The target is a bacterial protein containing a CdiI immunity protein domain. The site in question is a patch of helices and adjoining loops, and the binder is a 66-residue helical miniprotein.

Target sequence: MPITNQQVSGHAFLRQMYADSYFPDHVVDRGRAILLRLCERIEAEQPSDLEALYALAQAATEEFNRLEAEFEAAGSEIETVAREVIAEDFWFVASAYGFTDADVEELIATRDW

Starting binder: MSRRLIITKFLDIAIRRYAKKAGGSYDRFIDLLREFFKDKISEKEFEELVKKHEKWIKKKFKKLSQ

A model of the two together, with the target as the first chain:
């Protein structure tokens, strides 16, 4: 199903990582895809509370865990800048779907980065 | 680039500069980072920065101080 949320469809996910040549575009593309799939799941499943939202977000965070090796293979890392940029977009997703009381640390609680 | 991201890049620089100089002591390493930041951000901002990136800082210290 295509994303229907206009705030999401107009959003430049991971913009500051694309702008920095330290992060290879093809791996950042995979990170963007993770966030877009999270948005699709939120629209399809319509989580009714924060716990349901956190479960979806934490699954997406675990997909980012699996990207660490891909960044490293390309001479990169999920380091301090990437950690902040990714967290901000998890917050953006929660906020865009009306969960303005979400805790960003819970959204990314399952990260190993 | 925003002030927040600039400070975050300085953290990565400081970690790489001082990890080996700490002699294997994490407490000394944090003191070296604190000294690096003392004229750039407040002590409260420094503590928040370290807390935010604690997992990364510990991971890099362990790797770089070997």
């Amino acid at each position: 199903m295509p994303i229907t949320n206009q705030q999401v469809s107009g959003h430049a996910f991971l913009r500051q990582m694309y702008a920095d040549s330290y992060f290879p575009d093809h791996v950042v593309d995979r990170g963007r895809a993770i966030l877009l799939r999270l948005c699709e799941r939120i629209e399809a499943e319509q989580p009714s509370d924060l716990e349901a939202l956190y479960a979806l977000a934490q699954a997406a965070t675990e997909e980012f865990n699996r990207l660490e090796a891909e960044f490293e293979a390309a001479g990169s890392e999920i380091e301090t800048v990437a950690r902040e940029v990714i967290a901000e977009d998890f917050w953006f997703v929660a906020s865009a779907y009306g969960f303005t009381d979400a805790d960003v640390e819970e959204l990314i609680a399952t990260r190993d980065w | 680039m925003s002030r927040r991201l600039i400070i975050t890049k300085f953290l990565d620089i400081a970690i790489r500069r001082y990890a080996k100089k700490a002699g294997g002591s994490y407490d000394r390493f944090i003191d070296l980072l604190r000294e690096f930041f003392k004229d750039k951000i407040s002590e409260k901002e420094f503590e928040e920065l370290v807390k935010k990136h604690e997992k990364w800082i510990k991971k890099k210290f362990k790797k770089l101080s070997q």

The target's helices supply Gln16, Glu68, Thr80, Val81, Arg83, Glu84, Val85 and Glu88 to the site, and its loops supply Tyr22, Glu77, Ile78, Glu79, Ala109, Arg111, Asp112 and Trp113. All structures and outcomes here are computed predictions, untested by experiment. Each mutant carries a substitution in the binder and is compared with the current lead, the best design so far. The starting design holds that place first, although it cannot be placed on the target with confidence.

What happens with R4K, which exchanges one positive side chain for another in helix 1, where Arg4 has no reliable contacts to inspect?

Result: The substitution is predicted to be deleterious and is dropped. The mutant's placement is also uncertain, so contacts cannot explain the difference.

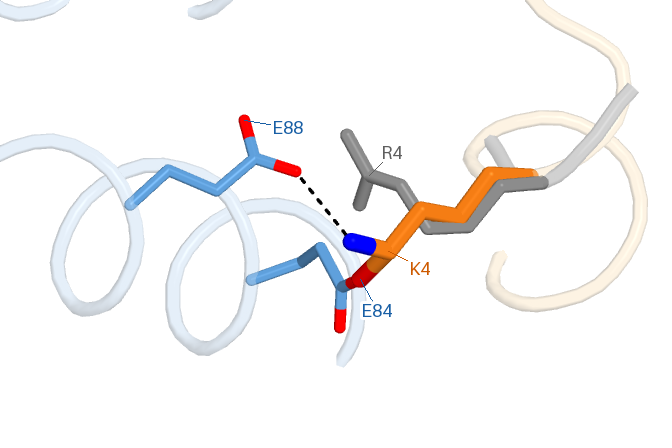
R4K beside target Glu84 and Glu88, with the old side chain in gray, the new one in orange and target residues in blue. Throughout, dashed lines are the polar contacts of just the one model drawn; only those that persist from model to model count as bonds in the text.

How does L11Q fare, putting a polar amide in place of Leu11, another helix 1 residue with undefined contacts?

Result: It is predicted to be harmful, and leucine stays. No dependable binding arrangement emerges, so blaming the loss of hydrophobic surface is only a guess.

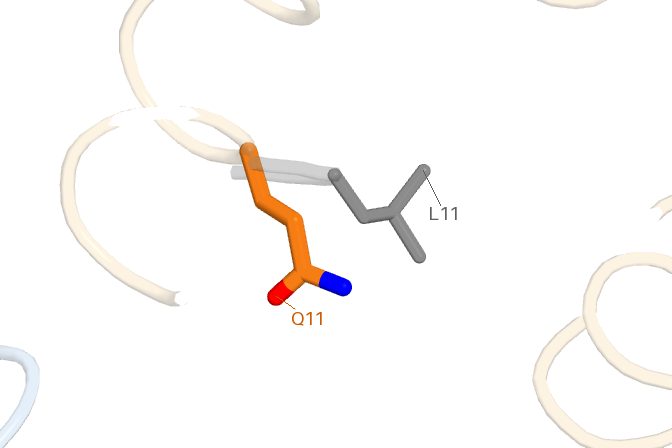
L11Q, with the old binder laid onto the new pose and no target residue near enough to draw.

Asp12, also in helix 1, has no assignable partner either. What does D12N do by removing its charge while keeping its shape?

Result: This is predicted to be strongly beneficial, and the mutant becomes the current lead. The binder now takes a defined position, with Asn12 against target Glu79. An aspartate there probably repels the glutamate, whereas a neutral amide can sit beside it.

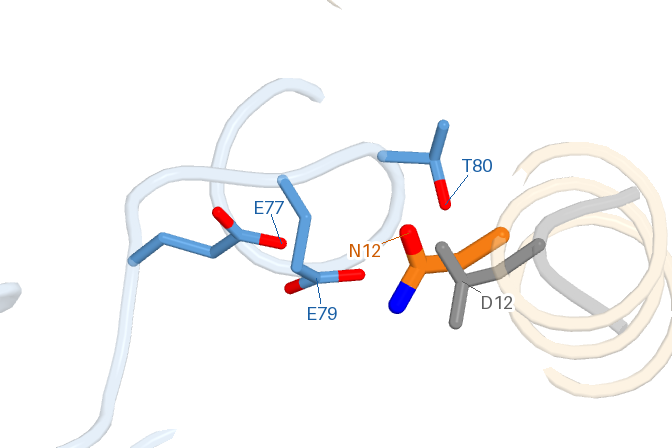
D12N with target Glu77, Glu79 and Thr80.

In helix 3, Lys63 only grazes target Glu72. What comes of making it aromatic with K63Y?

Result: The change is predicted to be deleterious and is set aside. Tyr63 finds no lasting partner, although binder Arg4 gains packing against target Glu84. The lysine may offer a useful attraction to the acidic surface even without close contact.

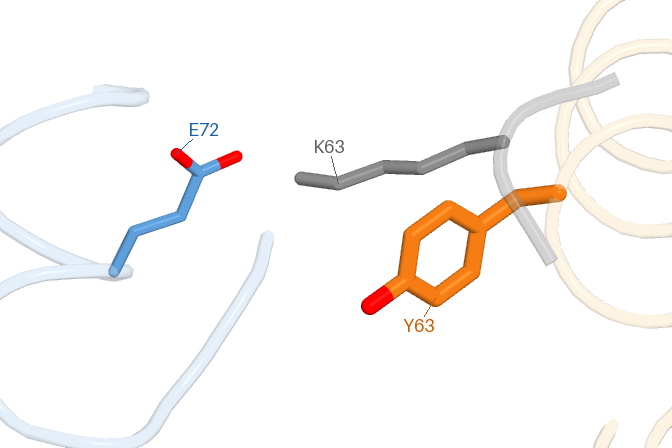
K63Y with target Glu72.

Ile15 in helix 1 lightly brushes target Thr80. Does it matter if I15M replaces this branched side chain with a longer, flexible one?

Result: Methionine is predicted to be very harmful. Met15 makes no stable target contact, binder Leu5 leaves target Gln16, and binder Thr8 loses its hydrogen bonds to target Thr80 and Glu84. Isoleucine, which is retained, may help position the whole helix.

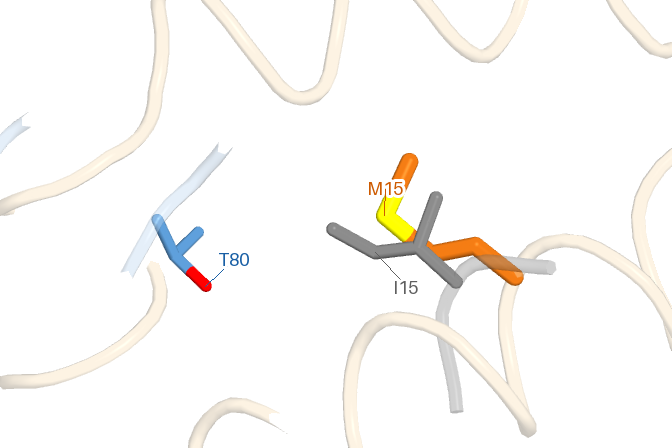
I15M with target Thr80.

His53 in helix 3 rests on target Thr80 and Glu84 and hydrogen-bonds to Arg83 and Glu84. How does the site respond to H53R?

Result: The mutant is discarded, as arginine is predicted to be strongly deleterious. The binder can no longer be placed reliably. A long, positive side chain may fit poorly in a space bordered by the target's own Arg83.

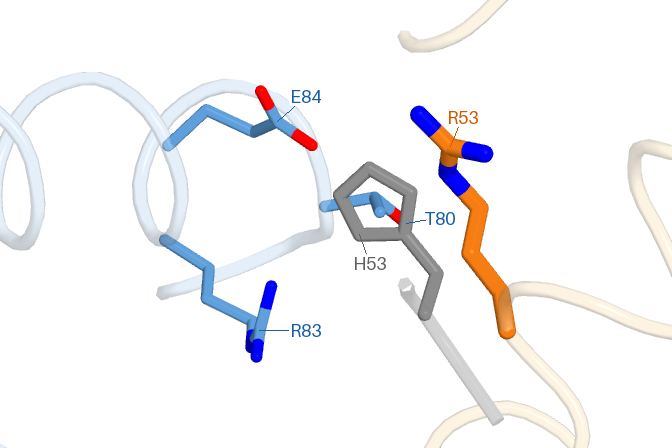
H53R with target Thr80, Arg83 and Glu84.

Next door, Lys52 lies against target Glu84 and forms a salt bridge with it, while its backbone hydrogen-bonds to target Arg83. What follows from K52E?

Result: Reversing the charge is predicted to be very harmful, so lysine remains. The complex loses its defined arrangement, plausibly because attraction to Glu84 turns into repulsion.

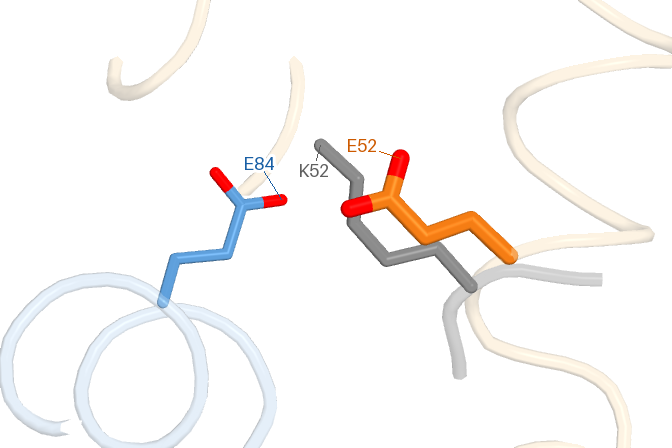
K52E with target Glu84.

Farther along helix 3, Lys59 makes a salt bridge with target Glu68 and a hydrogen bond to the backbone of target Asp112. What is the effect of K59Y?

Result: It is predicted to be highly deleterious, and the current lead stands. The mutant has no trustworthy placement. Tyrosine can donate a hydrogen bond, but its uncharged, rigid ring probably cannot link these partners as lysine does.

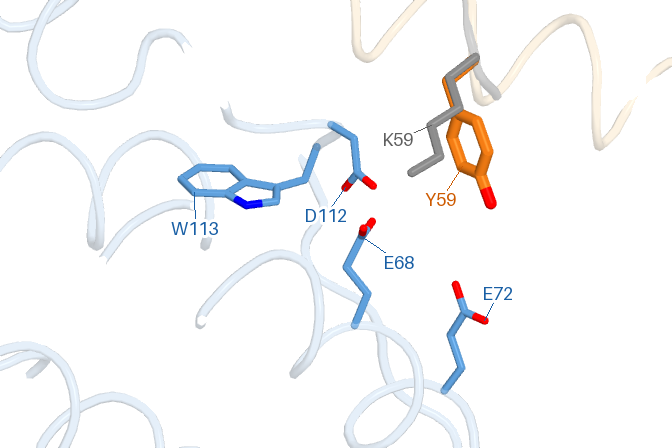
K59Y laid onto the earlier design's pose, with target Glu68, Glu72, Asp112 and Trp113.

In the current lead, Arg4 forms salt bridges with target Glu84 and Glu88. Where does R4E leave the design?

Result: Glutamate is predicted to be severely harmful and is rejected. The binding mode becomes uncertain, most likely because an acid now faces other acids. Together with R4K, this suggests that both positive charge and arginine's reach or broad guanidinium group matter.

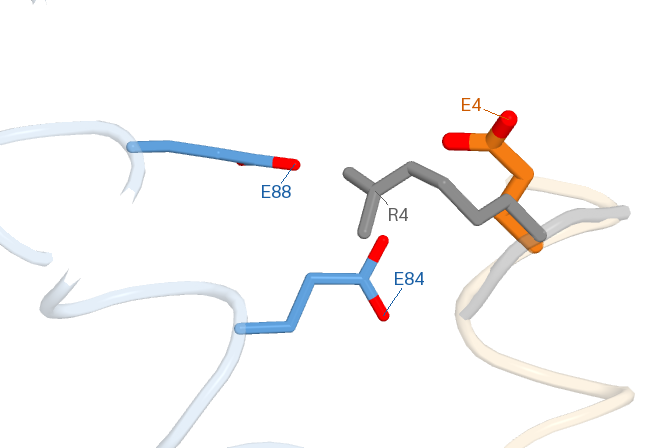
R4E with target Glu84 and Glu88.

Trp56 in helix 3 lies across target Glu77, Ile78, Glu79, Thr80 and Arg83. What about W56Y, with its smaller ring and a hydroxyl?

Result: Tyrosine is predicted to be helpful, and W56Y joins D12N in the current lead. Tyr56 gives up Ile78 but keeps the other packing and adds a hydrogen bond to Glu77. A ring with a polar tip seems to suit this largely polar stretch.

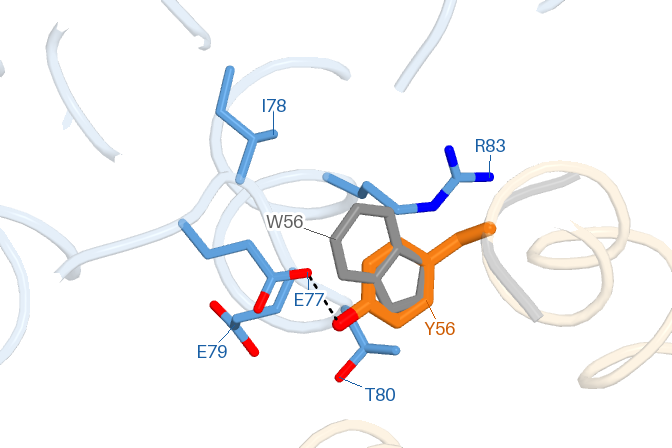
W56Y with target Glu77, Ile78, Glu79, Thr80 and Arg83.

Lys52 still pairs with target Glu84 and bonds through its backbone to target Arg83. How does K52R compare?

Result: The exchange is predicted to be neutral, and the current lead keeps lysine. Arg52 makes the same contacts, though binder Thr8 loses its hydrogen bond to Glu84. Set beside K52E, this implies that the positive charge matters more than which side chain carries it.

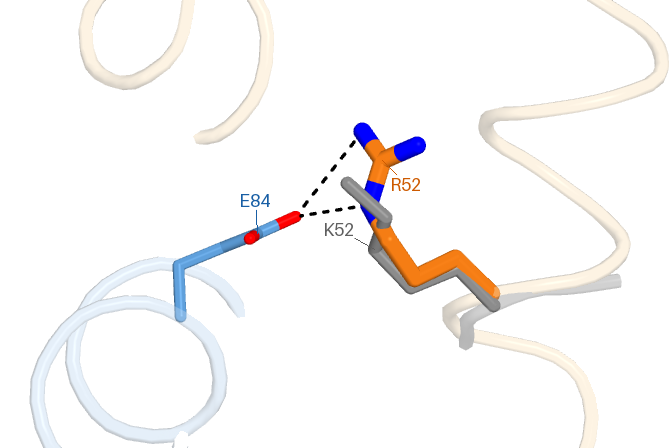
K52R with target Glu84.

His53 now nestles against target Thr80, Arg83 and Glu84, hydrogen-bonding to Arg83 and Glu84. What does a small polar residue do here, in H53T?

Result: Threonine is predicted to be very harmful and is not kept. No convincing complex is modelled. Its hydroxyl may be too close to the backbone to reach histidine's partners.

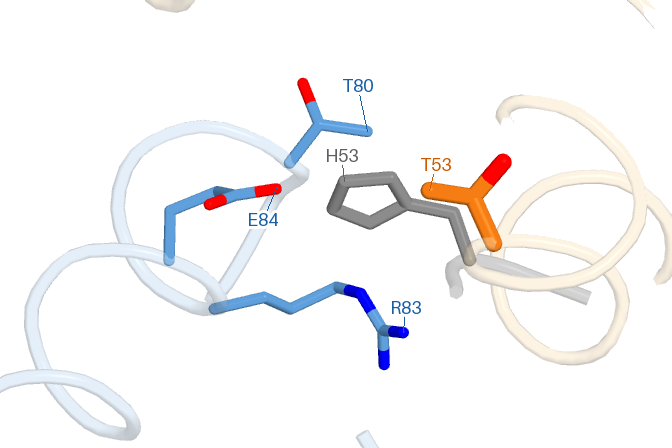
H53T with target Thr80, Arg83 and Glu84.

Ile15 still makes only glancing contact with target Thr80. What if I15K puts a positive charge there?

Result: The substitution is predicted to be strongly deleterious, and isoleucine stays. The binder's position becomes unclear. So slight a contact does not explain this, but lysine and methionine are both long and unbranched, hinting that isoleucine's compact shape matters.

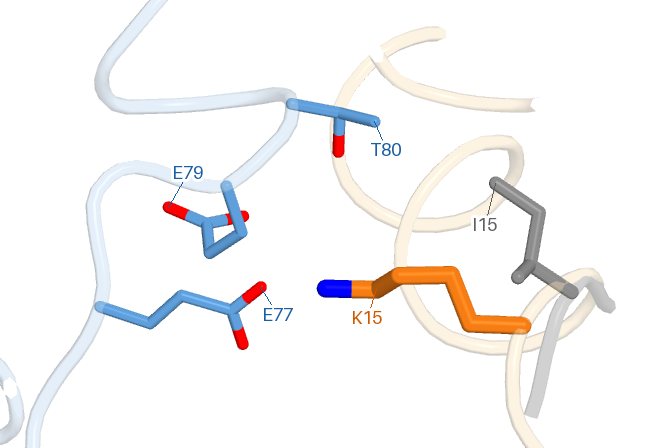
I15K laid onto the earlier design's pose, with target Glu77, Glu79 and Thr80.

Leu49 in helix 3 just reaches target Glu84. How does L49K turn out, with a lysine near that acid?

Result: It is predicted to be very harmful, leaving the current lead unchanged. The mutant lacks a reliable placement, which the marginal contact does not account for. Leucine may instead support the packing of the binder's own helices.

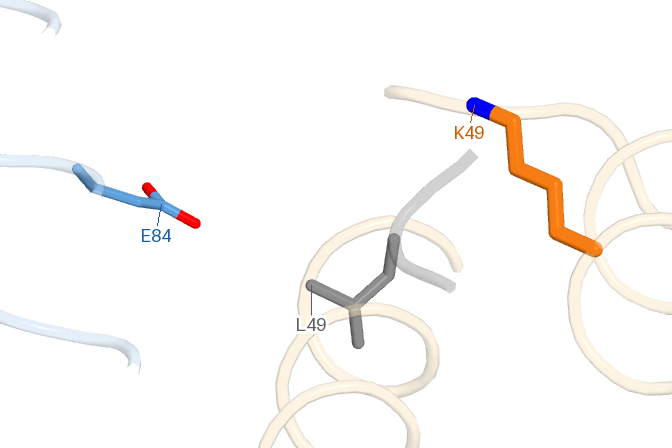
L49K laid onto the earlier design's pose, with target Glu84.

What does H53D bring, placing an acid where histidine meets target Thr80, Arg83 and Glu84?

Result: Aspartate is predicted to be highly deleterious, so histidine is retained. The binding arrangement is again unresolved. Repulsion from Glu84 may outweigh any attraction to Arg83. Since positive, neutral and negative replacements all fare badly, histidine's particular shape and hydrogen bonding are the likelier common explanation.

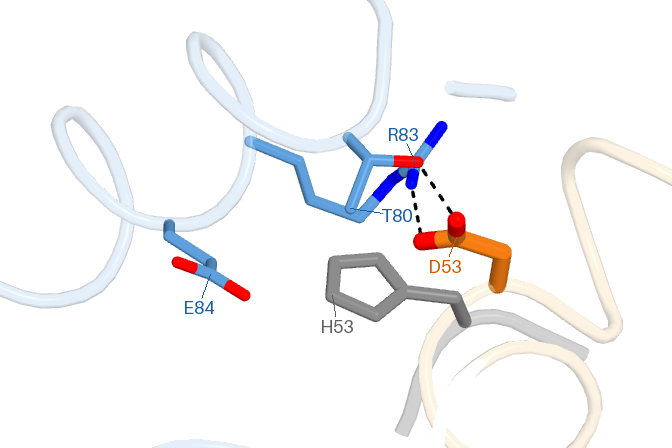
H53D with target Thr80, Arg83 and Glu84.

Leu11 sits against target Thr80 in the current lead. What happens when L11Y enlarges it?

Result: The larger residue is predicted to be severely harmful and is dropped. Despite its size, Tyr11 only skims Thr80. With L11Q in mind, the position seems to prefer a medium-sized, nonpolar side chain.

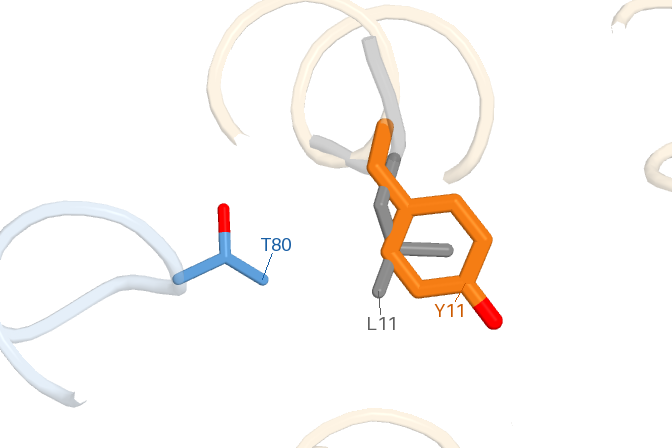
L11Y with target Thr80.

Thr8 in helix 1 contacts target Thr80, Val81 and Glu84, hydrogen-bonding to Thr80 through its backbone and to Glu84 through its side chain. What does trimming it with T8A do?

Result: Alanine is predicted to be beneficial, and the mutant takes over as the current lead. Ala8 keeps the backbone bond and the packing against Thr80 and Val81, but no longer touches Glu84, which binder Leu5 now reaches. Binder Lys9 loses a salt bridge with target Asp20, and binder Asn12 loses contact with Thr80. Alanine's small size and strong preference for helices may outweigh these losses, though the contacts alone do not settle it.

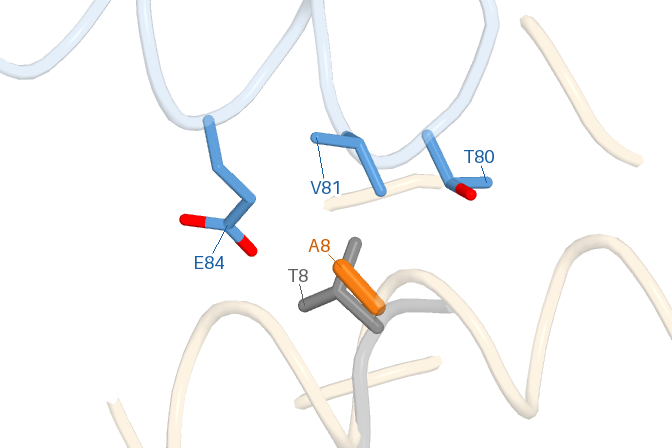
T8A with target Thr80, Val81 and Glu84.

The best design overall is T8A+D12N+W56Y, a combination predicted to be strongly beneficial relative to the start, with a confidently modelled interface.

Final binder: MSRRLIIAKFLNIAIRRYAKKAGGSYDRFIDLLREFFKDKISEKEFEELVKKHEKYIKKKFKKLSQ

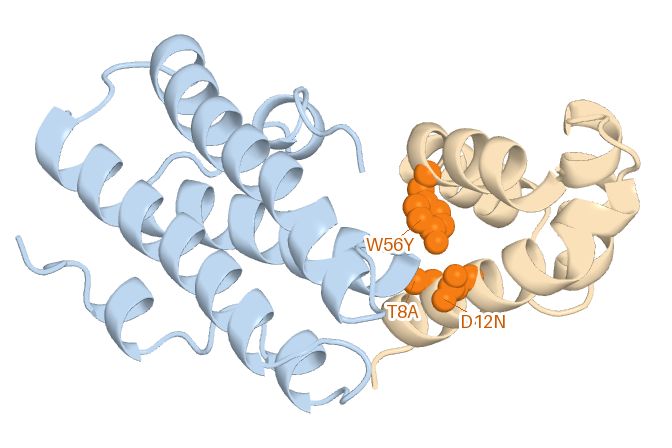
The whole final complex, with the target in pale blue, the binder in pale orange and the side chains changed by T8A+D12N+W56Y as orange spheres.

What, then, does this target want from a binder? The predictions favor helices 1 and 3 lying over the stretch around target Thr80 and Glu84, with positive side chains meeting the target's acids. Binder Arg4 pairs with Glu84 and Glu88, lysine or arginine at 52 with Glu84, and Lys59 with Glu68. Binder Arg16 and Lys60 also pair with target Glu77, and binder Lys55 bonds to the backbone of target Arg111, though no mutant tests these positions.

Among the charges, the predictions favor binder side chains of specific shape: histidine at 53, tyrosine at 56, a small alanine at 8, a neutral asparagine at 12, and the branched hydrophobic residues Leu11, Ile15 and Leu49. They argue against acids at 4, 12, 52 and 53, tyrosine at 11, 59 and 63, and every tested replacement of His53. They also disfavor lysine at 15 or 49, so even against an acidic target, a hydrophobic residue with little interface contact is not necessarily a free place to add positive charge.